# A minibinder for a transcriptional activator

The target was a transcriptional activator, or possibly one domain of it.

Target sequence: MKLSKKDYDLLDKELMQFKDIDKSIATRQMELMSKDGINFITYRTNGLLNHPDMIVEKWSDDLILRNMDIFKETVQKLIEEMDNEQKEIFSLHWLNHQYSWEEVMFYINCSKSSIYRKRKAILKIYAKLKGWH

Starting binder sequence: MSEIYEAVMAMDAKELDKLLDQTRIGVAEKHGITDEEVFEVWDSVENSYDKPLNAAEYVFASLAYYLLH

This is the structural model for those sequences.
């Protein structure tokens, strides 16, 4: 698999979105409910007017939600494939605090050259899981 | 079998990390290029192989580039 600098930067940027993926999914779900007036239906006290199967079907048909779910599942598989050091790097750079690569270098005690190689290794796994060749 | 090859393959992770970083710096200085340009050379070399390169293999690729250019 041949990846350019642009490919690595794209994959790196995509992974930055994982921190907020649950919020993004929830936001899109609320948008779909508001667009179809589902919120007005749920204010009625009759249980027959709450259509959870209709809401789930609407979410399942939405291409944006499906893509978000695929992204989330793909990153979960990435986490499963990573070794302990890679998981630490992932947590430091792409998750919670999103430390810079210089800060990650100090936390894991490695050189600039080594962090570049370690970053590439993670991004190659992610590319493979996305179905890149 | 080269004595240099055997010495590199016997290095622990810290020694190899330092050597890799020193060879990157040396390549950058000799050729008057940036760190990012050295990384692009590494990407190009790795793309010519069927497998990911380990740290020792990057050291040898950097030394070959340093000596040949």
């Amino acid at each position: 698999m041949k990846l350019s600098k642009k490919d690595y930067d794209l994959l790196d940027k995509e992974l930055m979105q994982f921190k907020d993926i649950d919020k993004s999914i929830a936001t899109r779900q609320m948008e779909l409910m508001s667009k179809d007036g589902i919120n007005f239906i749920t204010y009625r006290t009759n249980g027959l007017l709450n259509h959870p199967d209709m809401i789930v079907e609407k979410w399942s048909d939405d291409l944006i939600l499906r893509n978000m779910d695929i992204f989330k599942e793909t990153v979960q598989k990435l986490i499963e494939e990573m070794d302990n050091e890679q998981k630490e790097i992932f947590s430091l750079h792409w998750l919670n605090h999103q430390y810079s690569w210089e800060e990650v270098m100090f936390y894991i005690n490695c050189s600039k050259s080594s962090i570049y190689r370690k970053r590439k290794a993670i991004l190659k796994i992610y590319a493979k899981l996305k179905g890149w060749h | 079998m080269s004595e240099i090859y055997e010495a590199v393959m016997a290095m622990d992770a810290k020694e190899l990390d330092k050597l890799l970083d020193q060879t990157r710096i040396g390549v950058a200085e000799k050729h008057g290029i940036t760190d990012e340009e050295v990384f692009e050379v590494w990407d190009s070399v790795e793309n010519s192989y069927d497998k990911p390169l380990n740290a020792a293999e990057y050291v040898f690729a950097s030394l070959a580039y340093y000596l040949l250019h």

All structures and binding outcomes described here were computed rather than measured.

## Helices 2 and 3 around target K112 and S113

In the presence of D35E/F39Q, predicted binding fell far below that of the starting binder, which remained the working design. On binder helix 3, D35 had formed a salt bridge with target K112, while F39 lay against target K112 and Y116. The variant could not be placed reliably on the target. The longer acid, the loss of the aromatic ring, or both may have spoiled the fit around the lysine.

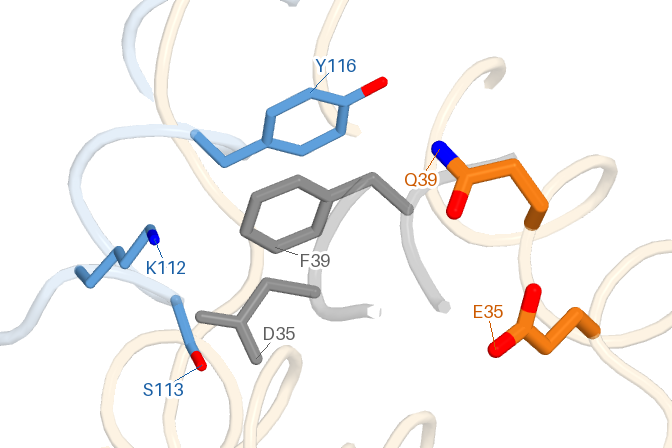
D35E/F39Q is overlaid on the earlier design's pose near target K112, S113 and Y116, with old side chains gray, new ones orange and target residues blue. Each close-up shows one of several predicted models, with close polar atoms joined by dashes; the description keeps to bonds found in a majority of the models.

Under D17S/E36Q, predicted affinity dropped sharply. D17, on binder helix 2, had hydrogen-bonded to target S111 and S114, including the S111 backbone, whereas binder E36 only grazed target K5. No dependable complex emerged. Serine may have been too short to maintain the aspartate's bonds, although the two mutations were not separated.

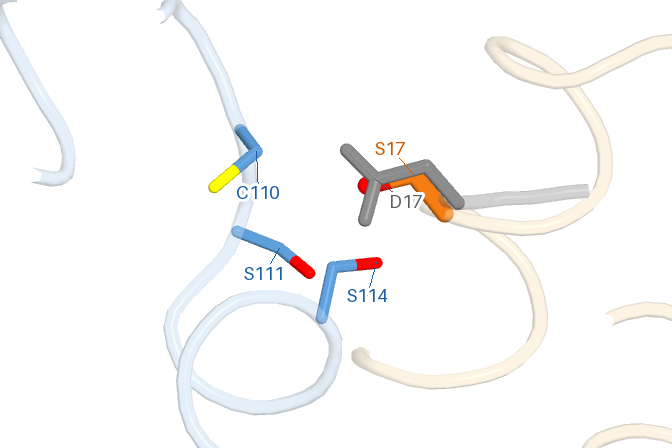
D17S is overlaid on the earlier design's pose beside target C110, S111 and S114.

With K14R/F39L engineered in, the binder was expected to be a much looser partner. Binder K14 had scarcely reached target N109, which made the loss of the F39 ring from target K112 and Y116 the likelier cause. Leucine is hydrophobic but lacks a flat aromatic face. The variant's own contacts were uncertain.

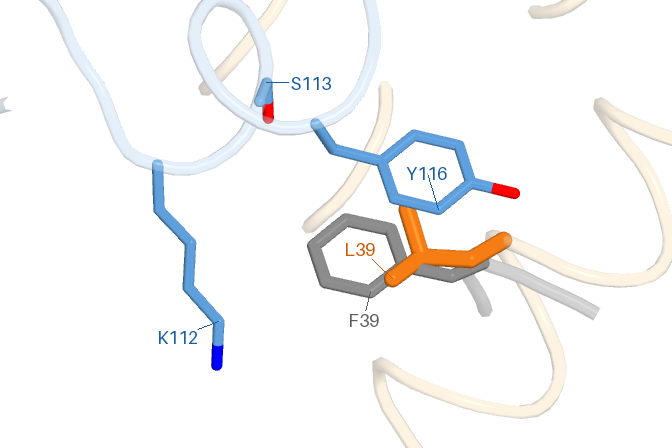
F39L is shown with target K112, S113 and Y116.

The binder bearing R24Y was predicted to engage the target less tightly than the working design. R24 had reached from binder helix 2 to hydrogen-bond with target S113. No reliable arrangement was found for the variant, perhaps because a rigid tyrosine could not follow the path of the flexible arginine.

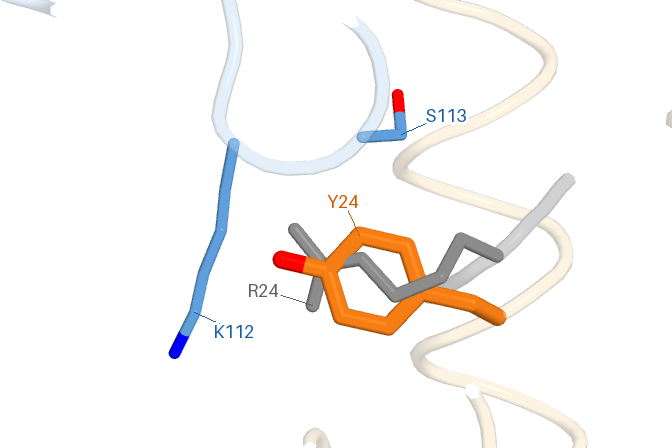
R24Y is shown with target K112 and S113.

The modelled interface for D35W was far worse than that of the working design, and its geometry was unresolved. Tryptophan could not preserve the salt bridge to target K112, and its bulk may also have crowded the site.

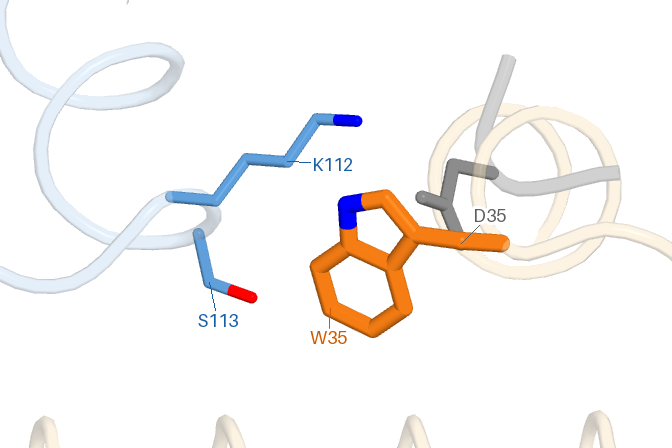
D35W appears beside target K112 and S113.

## Along helix 3 and the target's lysines

L20A/E46T, compared with the working design, was predicted to reduce affinity. Binder L20 had rested against target S113, and E46, on binder helix 3, had formed salt bridges with target K120 and K124. Alanine offers less packing surface and threonine has no charge, so either could have contributed. The model gave no trustworthy new contacts.

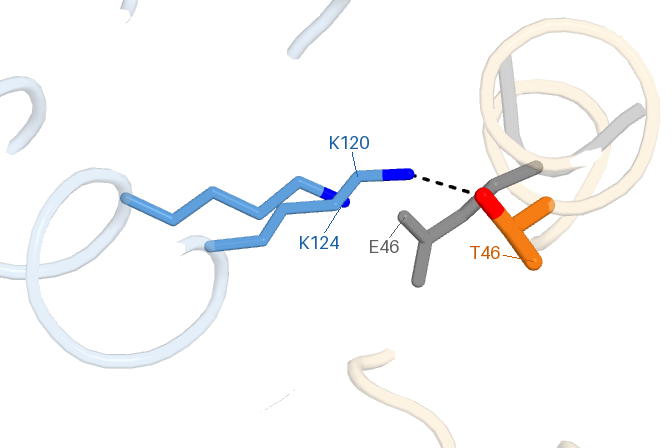
E46T is shown with target K120 and K124.

In the presence of F39M/E40S, computed binding appeared greatly diminished, with no well-defined complex. Binder E40 had only brushed target K5. Flexible methionine may have been a poor substitute for the ring against target K112 and Y116, though removing an acid near this basic surface could also have mattered.

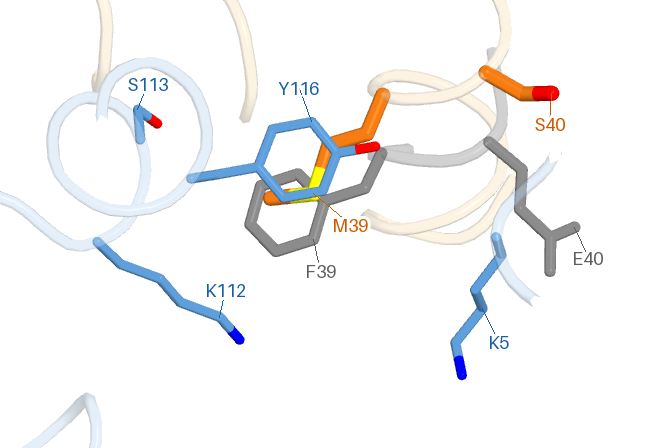
F39M/E40S appears with target K5, K112, S113 and Y116.

Under F39L/N47Y, predicted affinity fell steeply, and the binder's placement was uncertain. Binder N47 had lain against target K2, where tyrosine may have been too large. Every variant lacking F39 had fared badly, suggesting a need for its ring, but each had carried a second mutation.

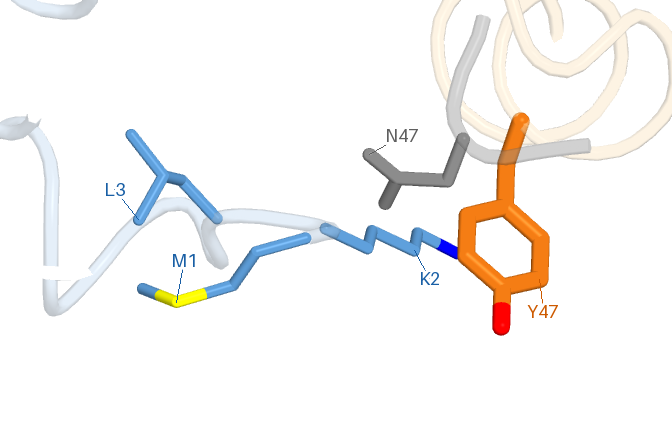
N47Y is shown with target M1, K2 and L3.

## From the target's serines to R117 and K120

With D21E/Y58F engineered in, the binder was expected to be a tighter partner, and this variant became the working design. Binder E21 kept the aspartate's hydrogen bonds to the side chain and backbone of target S113 and its packing against S111, but no longer packed against S113. On binder helix 4, F58 still lay against target R117 but lacked the hydroxyl that had bonded to target K120. Target Y116 gained a hydrogen bond with the backbone of binder F39 and lost packing with binder D43. These exchanges did not clearly explain the gain.

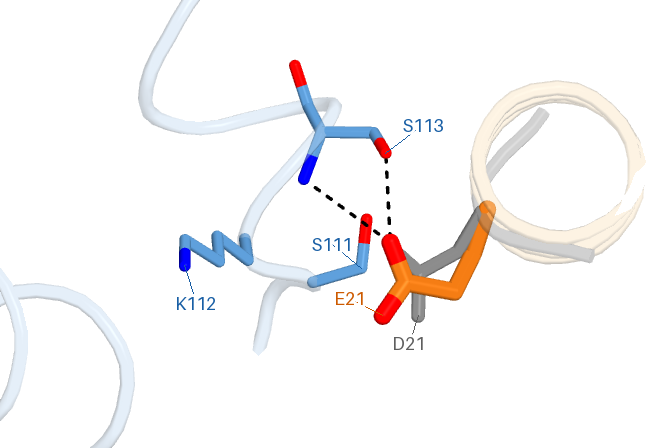
D21E is shown with target S111, K112 and S113.

The binder bearing L20E was predicted to engage the target about as tightly as the working design, and the mutation was not kept. Binder E20 still touched target S113 and added a salt bridge to target R117. Binder D17 also paired with that arginine, while binder R24 and F39 gained packing against target K112 and S113, respectively. However, D17 lost its packing and backbone bond at target S111 and its bond to target S114. The gains and losses plausibly cancelled.

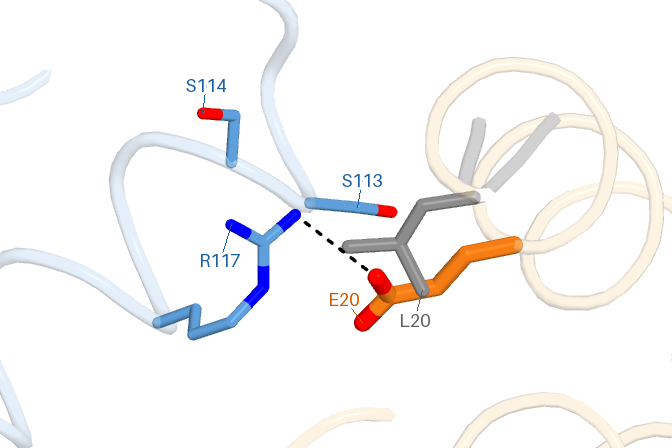
L20E appears beside target S113, S114 and R117.

For E40I/E46I, the modelled interface was far poorer than that of the working design. Two acids on binder helix 3 became hydrophobic, removing the charge that had paired E46 with target K120 and K124. No convincing complex formed in the model, consistent with these lysines favoring an acidic partner.

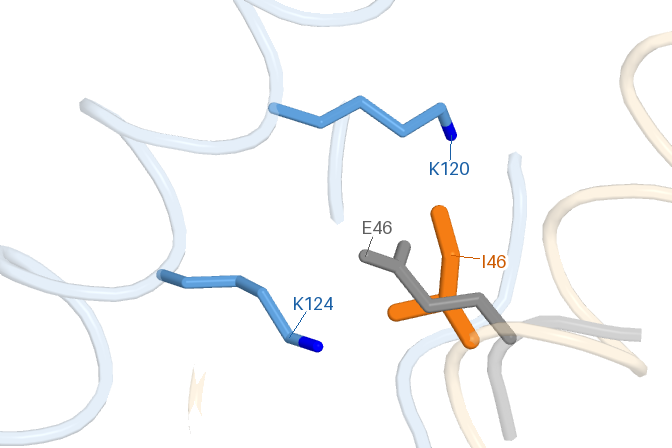
E46I is shown with target K120 and K124.

E46Q/F58T, compared with the working design, was predicted to reduce affinity greatly and left the binding geometry undetermined. Glutamine has roughly glutamate's shape but cannot form salt bridges with target K120 and K124. Threonine offers little of the surface that binder F58 had presented to target R117. Either loss could have been responsible.

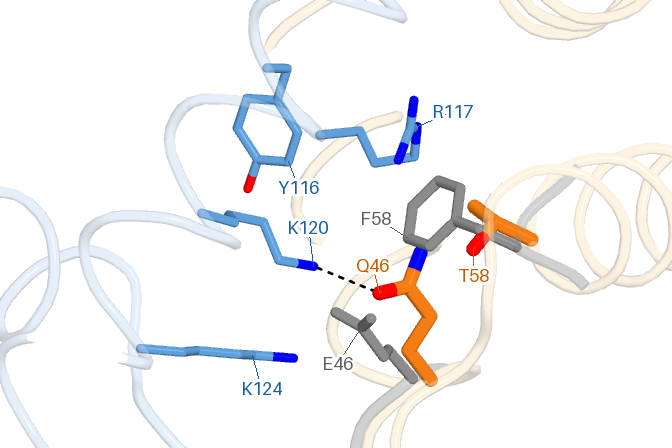
E46Q/F58T appears with target Y116, R117, K120 and K124.

In the presence of D17S/N47Q, predicted binding was much weaker, and the new contacts could not be assigned. In the working design, binder N47 touched target K2 and hydrogen-bonded to the backbone of target L3, a fit that a longer amide might disturb. Both variants containing D17S had fared poorly, pointing also to the aspartate's bonds with target S111 and S114.

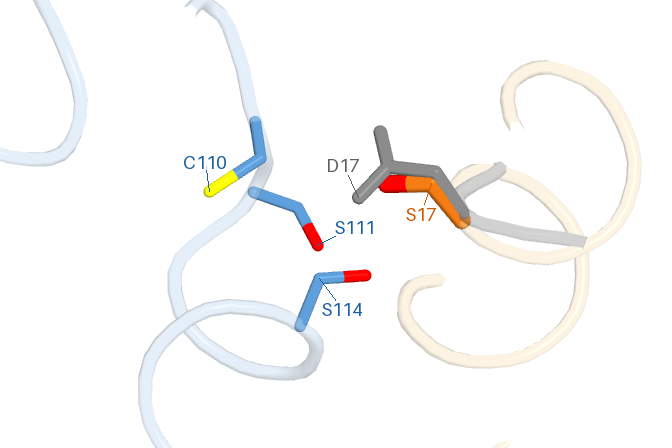
D17S is superimposed on the earlier design's pose near target C110, S111 and S114.

Under E21D, predicted affinity went up, and the reversion was carried forward. Binder D21 retained the hydrogen bonds to target S113 and regained packing against it, suggesting that the shorter acid fitted more snugly. The working design now differed from the start only by Y58F, so the earlier gain from D21E/Y58F had probably come from position 58.

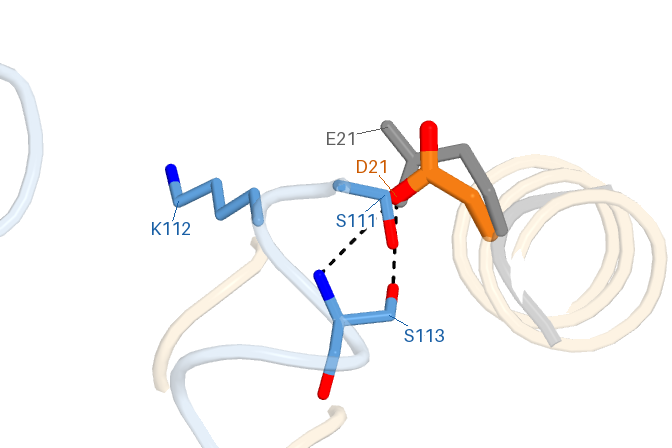
E21D is shown with target S111, K112 and S113.

## Helix 4 and the surrounding contacts

With A55F/F58Y engineered in, the binder was expected to be a far tighter partner, and this variant became the working design. On binder helix 4, A55 had hardly reached target R117, whereas F55 packed against it. Binder Y58 also lay against that arginine and recovered its hydrogen bond to target K120. Elsewhere, binder D43 regained packing with target Y116, the backbone of binder N47 bonded to target K2, and binder D17 lost a contact with target C110. Aromatic rings suit arginine's flat, charged end, so the added ring was a plausible source of the gain.

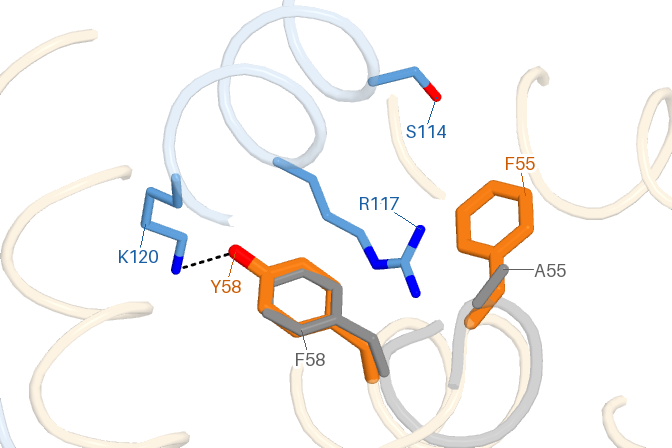
A55F/F58Y appears with target S114, R117 and K120.

The binder bearing D17E/L20F was predicted to engage the target far less tightly than the working design. Binder F20 kept contact with target S113 and also reached R117, but binder E17 held only the hydrogen bond to target S114, losing every contact with S111. The extra packing apparently could not make up for that loss, or the larger ring itself helped displace the acid.

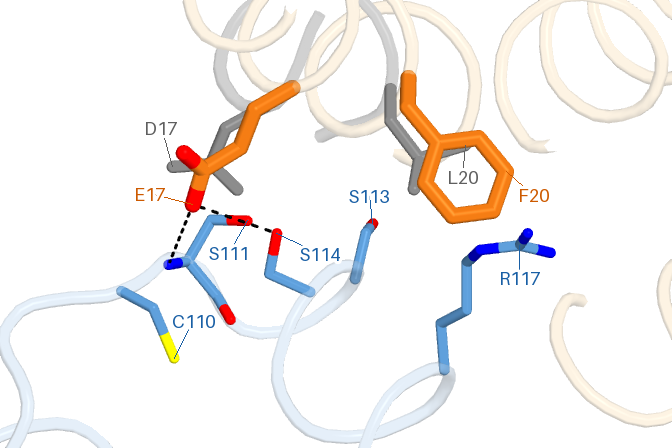
D17E/L20F is shown with target C110, S111, S113, S114 and R117.

The modelled interface for E36D/V41I was about equal to that of the working design, and neither mutation was kept. On binder helix 3, D36 settled against target K5, which E36 had only grazed, while position 41 made no lasting target contact before or after. Conservative changes seemed to be tolerated away from the main contacts.

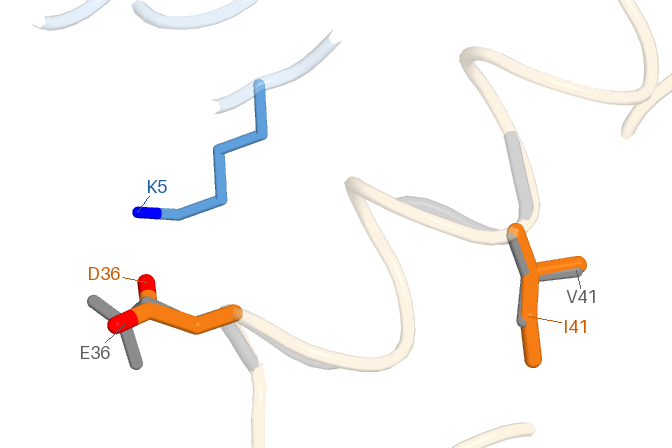
E36D/V41I is shown with target K5.

D35E/F55Y, compared with the working design, was predicted to reduce affinity severely, and no reliable complex was obtained. Lengthening binder D35 may have misaligned its salt bridge with target K112, or the new hydroxyl at binder position 55 may have fitted poorly beside target R117. Both variants containing D35E did badly, but neither isolated it.

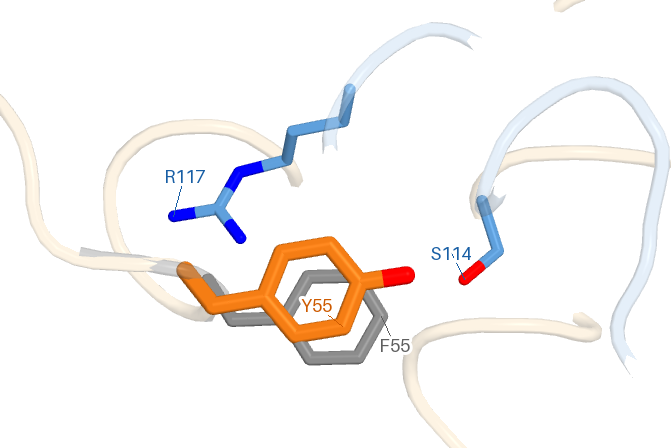
F55Y appears beside target S114 and R117.

## The whole interface

The best design had this sequence: MSEIYEAVMAMDAKELDKLLDQTRIGVAEKHGITDEEVFEVWDSVENSYDKPLNFAEYVFASLAYYLLH

Because positions 21 and 58 had reverted, it differed from the starting binder only by A55F. That single mutation gave far better predicted binding, with a confidently modelled interface.

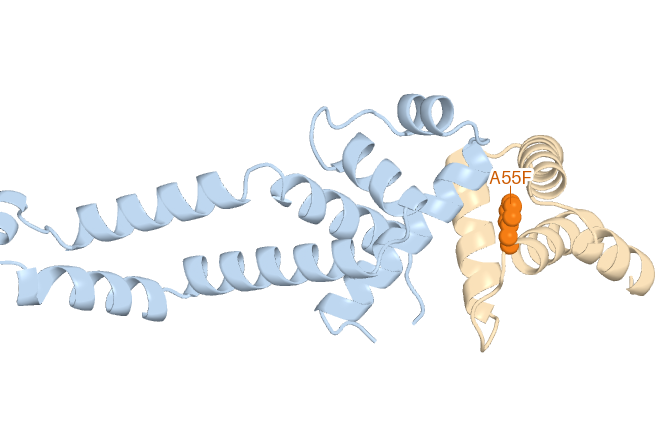
The final complex shows the target in pale blue and the binder in pale orange, with the A55F side chain as orange spheres.

The predictions favored a binder that met this basic, serine-rich surface with well-placed acids and aromatic rings. On binder helix 2, they favored short aspartates at 17 and 21 for hydrogen bonds to target S111, S113 and S114, supported by arginine at 24. Position 20 accepted leucine or glutamate. On binder helix 3, they favored D35 against target K112, F39 against target K112 and Y116, and E46 against target K120 and K124. Binder W42 and D43 also contacted the target but were never varied.

On binder helix 4, the predictions favored phenylalanine at 55 and another aromatic ring at 58, both against target R117. Phenylalanine appeared better than tyrosine at 58 alongside A55, but was not tried alongside F55. The clearest changes to avoid were R24Y and D35W. Paired mutations also argued against resizing D17 or D35, replacing the ring of F39, or removing the charge of E46.